An aspartate in a loop between helices sits at the heart of this site on the HTH cro/C1-type domain-containing protein from Pseudonocardia. The starting binder, an antibody Fv, reaches it with both chains. All structures and binding outcomes here come from computation, and none is an experimental measurement.

Target sequence: MNLLRLRFTHPDNLTDSEILMAASDLRSDHYRLRPQDVARIVEAVRRRHDLTAREIATLTGYPLRTVFRILRQR

Starting Fv: VH: QVQLQQPGSELVRPGASVKLSCKASGYTLTGEVLHWVKQRPGQGLEWIGNIISPVGLVNYNEKFKRKATLTVDTSSNTAYMELSSLTSEDSAVYFCTVTTRNYWGQGTSVTVSS VL: DVVMTQTPLSLPVSLGDQASISCRSSQSLELGYGDTNLHWYLQKPGQSPKLLIYKVSNRASGVPDRFSGSGSGTDFTLKISRVEAEDLGVYFCSQRKESPKTFGGGTKLEIK

Co-folded model of the target and the binder:
């Protein structure tokens, strides 16, 4: 199964492990995702895993300020 | 049930290194975040860092960045923490934990003694 | 680092007493978008810490309803309505607003 295709599945239908792996796959730019899909993955990681915004930035490869903006939704 | 297995104790000399193991049973570490925590009497709990398997991404508490090295061997389903340049300040109990599952190892008591 | 300060350091009780433990943070733990990541752990004698309360007030699986958490901002409280022998040990609060994860100094709940 291509783990990147799981990004199109609603996060509520993904396991904690699948969410973590989907977030790590954001480090690759092999696939284009809509901003709302990226936000859903980042929000799911923050909710379901014991990671801070800085640790999520490390995991996803996104700048810290981008992760903060997604999590604050402003 | 032992979901995370750690050796009970390690006796080491100052200046040496020690590699502490944390073996997961009943689930794989793939797709988990595993944390390491230090506990000294009177000092409470200190977070050392975490590792995200299998990608091997590590987040360190800056205090421990030059002291600890976190790894995971996915083939043996075992996380490791290596502590270097040991001093008496490193004498403590070290726990591994998968906090999402509320799994904690029983801790390894490291004693640094000349 | 966010400093977590617990009071009291030692809390002697008789079985059946109410108990109250305070945790204060050096900065607000409010995230501006969601839950406050303030957690409580219990370490029973000779054991590893275990999650007791997560996100201020949610009991972990298997935790009896005599445990309750409350608070906001910088001030948080853990209450035990009727202390039982299995509740004895050291209680830690922790924050995950920002890295590094930090813990309070602990409160030892013990028999008078």

The prefixes H: and L: mark heavy- and light-chain residues, numbered sequentially along each chain rather than by an antibody scheme; unprefixed residues belong to the target. The aspartate, D50, is initially surrounded by H:H35, H:T99, L:R96 and L:K101. Nearby, E55 accepts hydrogen bonds, while L20, L51 and L59 form a hydrophobic patch.

## Variant 1: shortening an acid

H:E32D outperforms the starting design in silico. The CDR-H1 glutamate only grazed S17 and L20, whereas the shorter aspartate hydrogen-bonds to H49. It lies near the like-charged D16, but H:R101 gains a salt bridge to D16, which may offset the repulsion. This variant becomes the current lead.

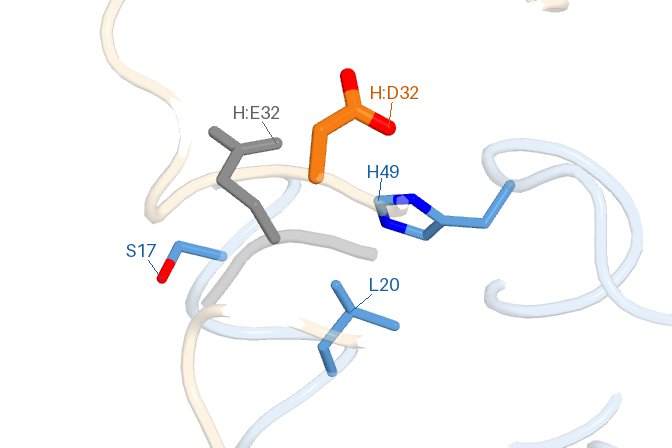
H:E32D beside S17, L20 and H49, with the old side chain gray, the new one orange and target residues blue. The close-ups each come from a single predicted structure, whose polar contacts are dashed; only those that persist from model to model count as bonds in the text.

## Variant 2: serine in CDR-H1

With H:V33S, predicted binding is sharply reduced. The valine nestles against L20, H49 and L51, and the serine variant yields no reliable pose. A small polar side chain probably cannot cover this largely hydrophobic surface.

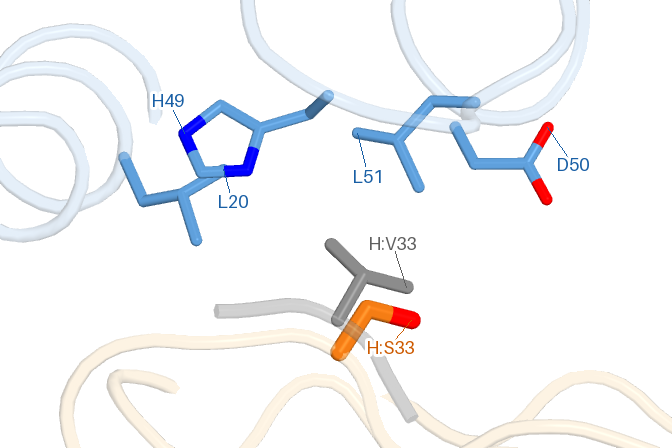
H:V33S with L20, H49, D50 and L51.

## Variant 3: moving a negative charge

H:D32N + L:L31D + L:S99T comes out far behind in the prediction. H:N32 trades the H49 hydrogen bond for one to S17, L:D31 gains a salt bridge to R46, and L:T99 preserves the bonds to T52 and E55. Meanwhile, H:H35 loses D50. A new charge pair is evidently not enough, though no single change can be blamed.

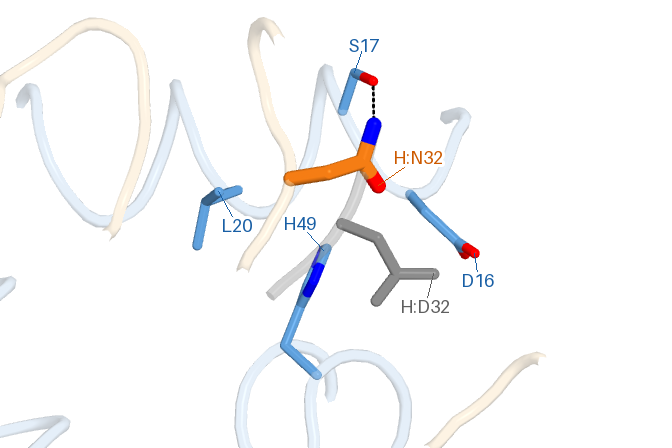
H:D32N near D16, S17, L20 and H49.

## Variant 4: light-chain carboxylates

Predicted binding improves with L:N37E + L:E98D. Both original residues had only marginal contact. Now L:E37 in CDR-L1 forms a salt bridge with R46, and L:D98 in CDR-L3 forms one with R54; L:Y33 also hydrogen-bonds to R46. Matching acids to these arginines plausibly explains the gain, and both changes join the current lead.

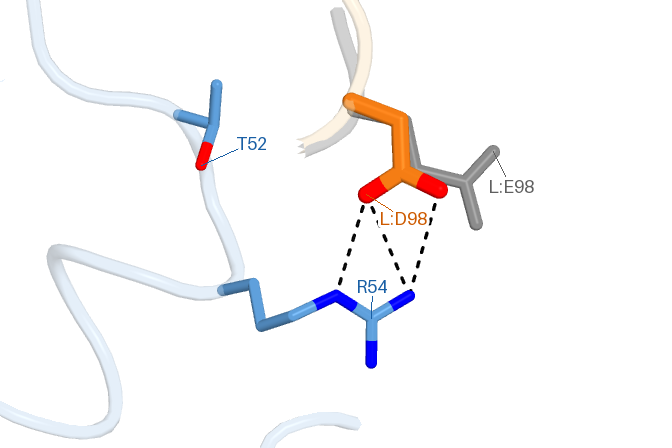
L:E98D with T52 and R54.

## Variant 5: heavy-chain side-chain sizes

H:V55I + H:N59G + H:T100S underperforms badly in silico. In the current lead, H:V55 rests against M21 and S24, H:N59 against E55, and H:T100 against H49 and D50. The variant cannot be placed on the target with confidence, so contacts cannot reveal which change is responsible.

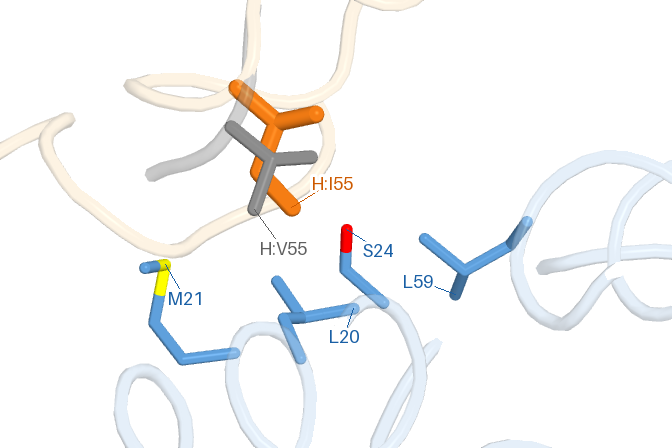
H:V55I among L20, M21, S24 and L59.

## Variant 6: leucine in CDR-H2

The prediction puts H:N50L far behind. The asparagine donates a hydrogen bond to E55, while leucine offers only nonpolar contact with L51. H:N59 picks up a bond to E55, but the loss suggests that this carboxylate still needs a polar partner at H:50.

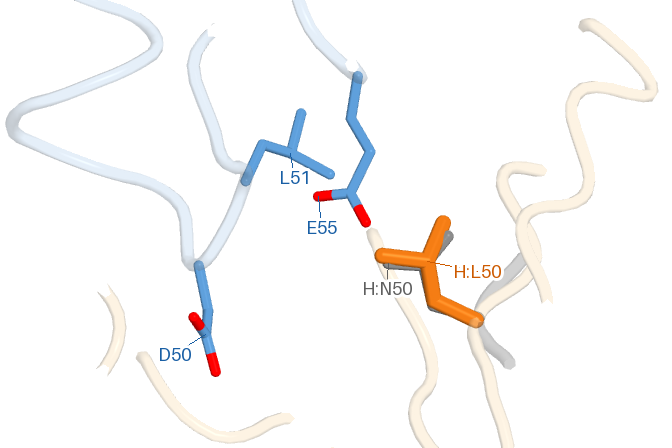
H:N50L with D50, L51 and E55.

## Variant 7: methionine in CDR-H1

H:V33M greatly reduces predicted binding. Methionine keeps the L51 contact but loses L20 and H49, and neighboring H:D32 also lets go of H49. Together with the serine result, this suggests that hydrophobicity alone is insufficient: the space seems to suit valine's compact, branched shape.

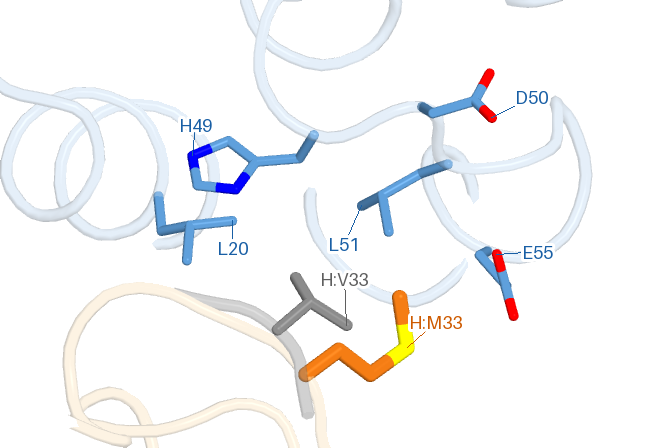
H:V33M beside L20, H49, D50, L51 and E55.

## Variant 8: polar swaps in the CDR3 loops

H:T100S + L:S99N comes out behind in the prediction. H:S100 retains H49 but slips away from D50, as does H:H35. L:N99 keeps a hydrogen bond to E55 but lacks the one serine made to T52. Either change, or their combination, could account for the decline.

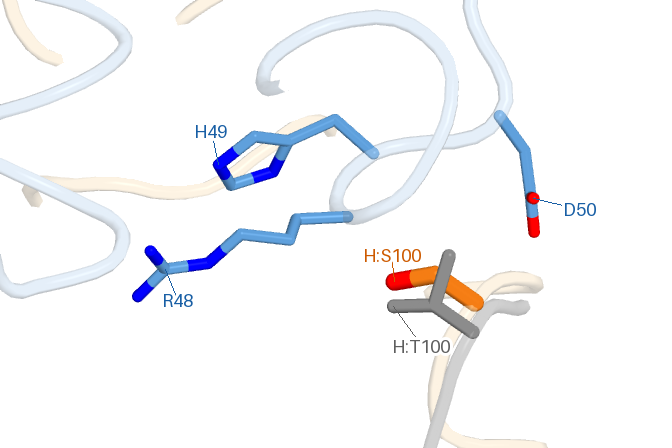
H:T100S near R48, H49 and D50.

## Variant 9: serine and arginine

Predicted binding is essentially unchanged by H:T100S + L:K101R. In CDR-L3, arginine bridges both D50 and E55, where lysine reached only E55. However, H:S100 makes only faint contact, and H:H35 loses a hydrogen bond to D50. Gains and losses may cancel, and the current lead stays.

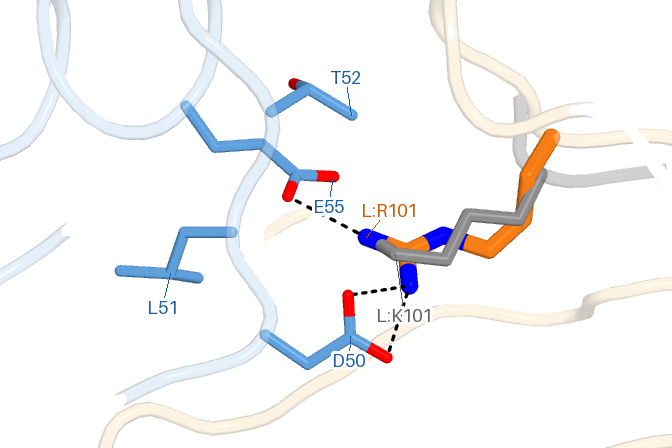
L:K101R with D50, L51, T52 and E55.

## Variant 10: an amide in CDR-L1

L:E30Q performs about as well as the current lead in silico. Neither glutamate nor glutamine engages the target consistently, which probably explains why the charge matters little. The change is not kept.

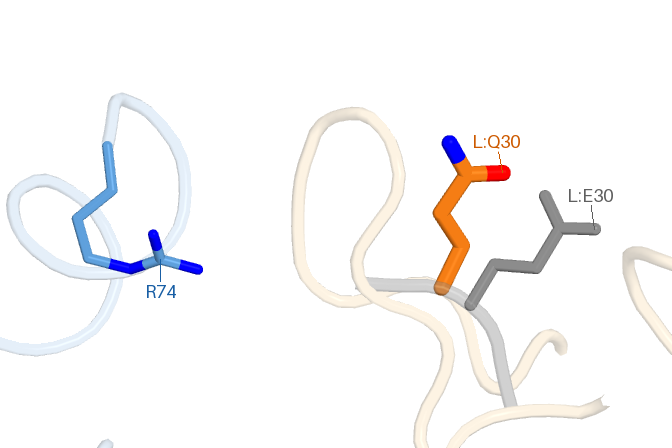
L:E30Q and the target's R74.

## Variant 11: alanine in CDR-H3

H:R101A underperforms in silico. Arginine forms a salt bridge with D16, while alanine makes no lasting contact. With no other change involved, this supports a real contribution from the charge pair in the model, perhaps partly by easing repulsion between D16 and H:D32.

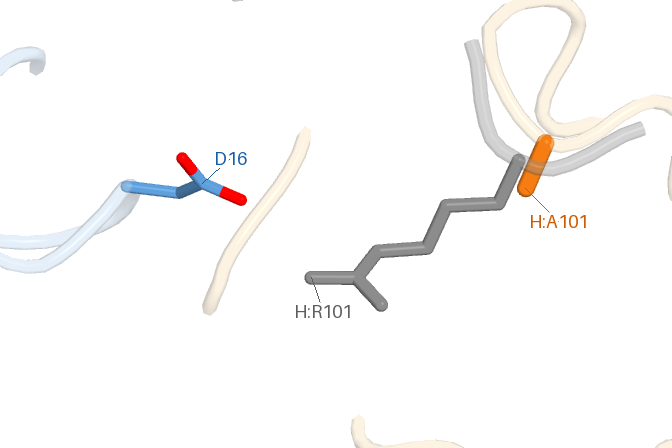
H:R101A and the target's D16.

## Variant 12: replacing proline and glycine

H:P54V + L:G32S comes out level in the prediction. In CDR-H2, valine contacts L20 and M21 instead of proline's S17 and L20. L:S32 hydrogen-bonds to the backbone of R72, which glycine merely brushed. Lost contacts between H:V33 and L20 and between L:S99 and T52 may balance these gains. The current lead stands.

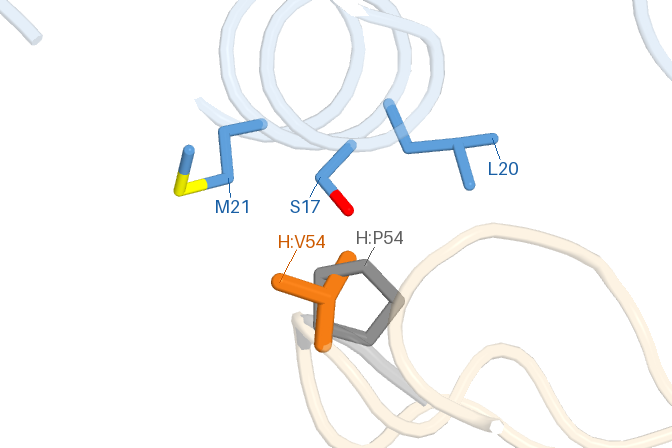
H:P54V against S17, L20 and M21.

## Variant 13: rearranging CDR-L3 charges

With L:R96T + L:D98R + L:K101R, predicted binding is reduced. L:T96 gives up the salt bridge to D50, and L:R98 leans on F68 instead of pairing with R54. L:R101 reaches both D50 and E55, but apparently cannot compensate for the broken charge pairs.

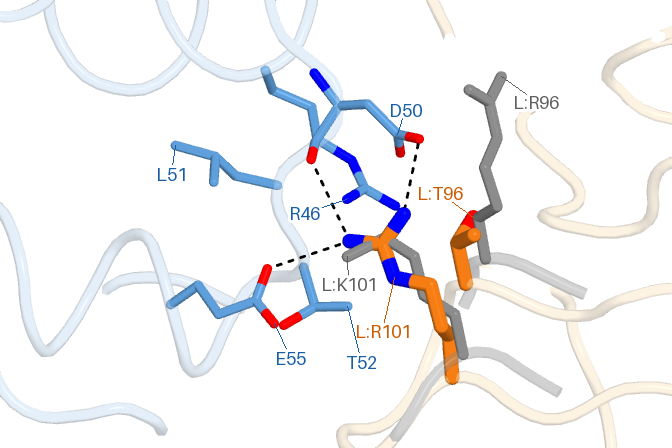
L:K101R and L:R96T with R46, D50, L51, T52 and E55.

## Variant 14: glutamate for tyrosine

L:Y33E leaves predicted binding about the same. The tyrosine hydrogen-bonds to R46 and lies against L71 and R72, whereas glutamate scarcely reaches R72. L:L31 gains contact with F68 and L71, possibly making up for the missing ring. The change is not adopted.

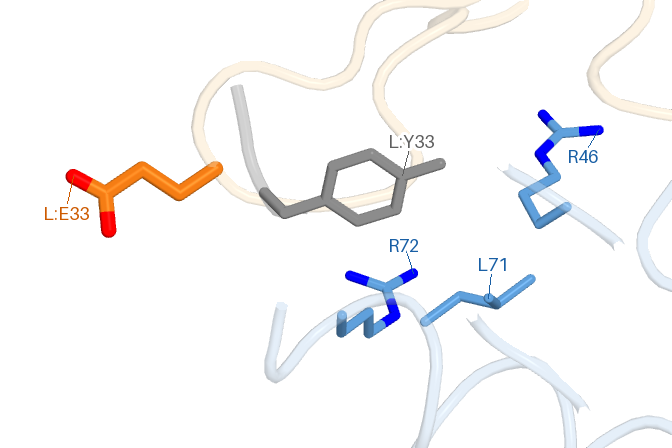
L:Y33E beside R46, L71 and R72.

## Variant 15: valine, serine and tyrosine

H:P54V + H:T100S + L:K97Y comes out ahead in the prediction. H:V54 again meets L20 and M21, and H:S100 keeps H49. Where L:K97 only skimmed T52, tyrosine sets its ring against F68 and hydrogen-bonds to R72. It is the likeliest contributor, since the other changes gave no gain in earlier combinations, but it is not tested alone. All three enter the current lead.

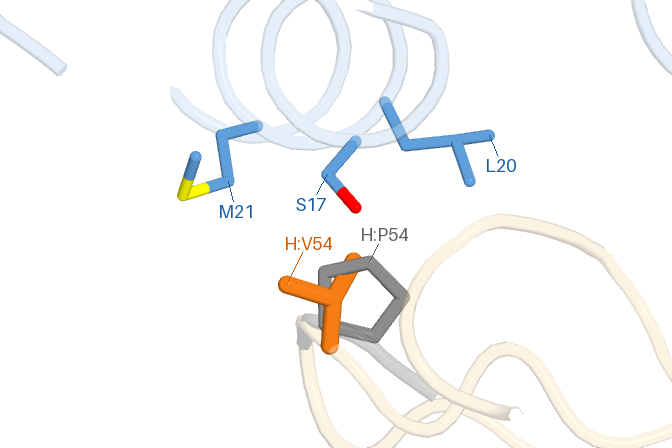
H:P54V with S17, L20 and M21.

## Variant 16: relocating a histidine

For H:H35N + L:R96H, predicted binding holds steady. H:N35 loses the histidine's contact with D50. L:H96 replaces the D50 salt bridge with a hydrogen bond, and its backbone bonds to R46, whose like charge sat close to the old arginine. D50 thus appears to tolerate different partners. Neither change is kept.

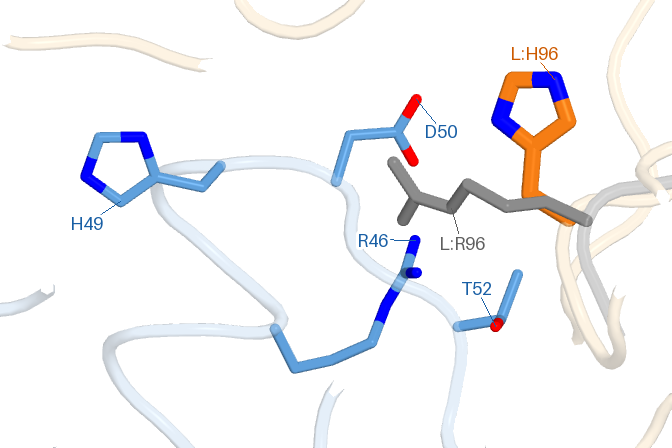
L:R96H among R46, H49, D50 and T52.

## The resulting design

The best design overall is variant 15, carrying H:E32D + H:P54V + H:T100S + L:N37E + L:E98D + L:K97Y. Its predicted binding is far better than that of the starting Fv, and its interface is modelled with confidence.

Final Fv: VH: QVQLQQPGSELVRPGASVKLSCKASGYTLTGDVLHWVKQRPGQGLEWIGNIISVVGLVNYNEKFKRKATLTVDTSSNTAYMELSSLTSEDSAVYFCTVTSRNYWGQGTSVTVSS VL: DVVMTQTPLSLPVSLGDQASISCRSSQSLELGYGDTELHWYLQKPGQSPKLLIYKVSNRASGVPDRFSGSGSGTDFTLKISRVEAEDLGVYFCSQRYDSPKTFGGGTKLEIK

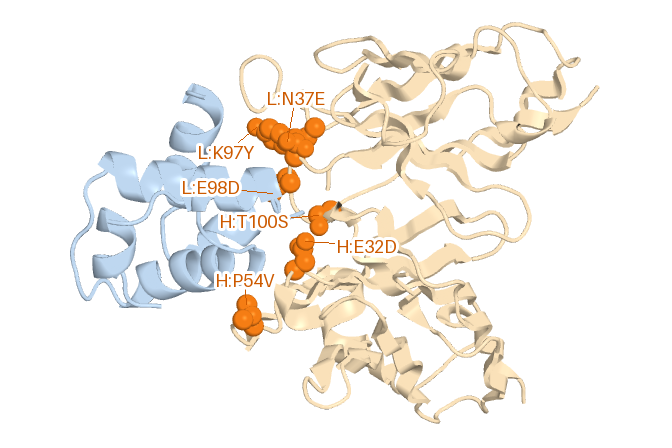
The final complex, with the target pale blue, the binder pale orange and side chains that differ from the start as orange spheres.

## What this target wants

The predictions favor polar partners around the acidic center. H:H35, H:T99 and L:R96 hold D50, with some room for exchange, while H:N50 and L:S99 donate hydrogen bonds to E55. Around that center, they favor complementary charges: H:R101 opposite D16, L:E37 opposite R46 and L:D98 opposite R54. A short acid at H:32 suits H49.

On the hydrophobic patch, the predictions favor compact valine at H:33 against L51, with H:I52, H:V54, H:V55 and H:L57 covering the surface around L20, M21 and L59. An aromatic side chain with a hydroxyl at L:97 appears to suit F68 and R72, while L:30 and L:33 tolerate the changes tried.

The changes to avoid, by these predictions, are serine or methionine at H:33, leucine at H:50, removal of the H:R101 charge, and combinations that break the CDR-L3 salt bridges to both D50 and R54.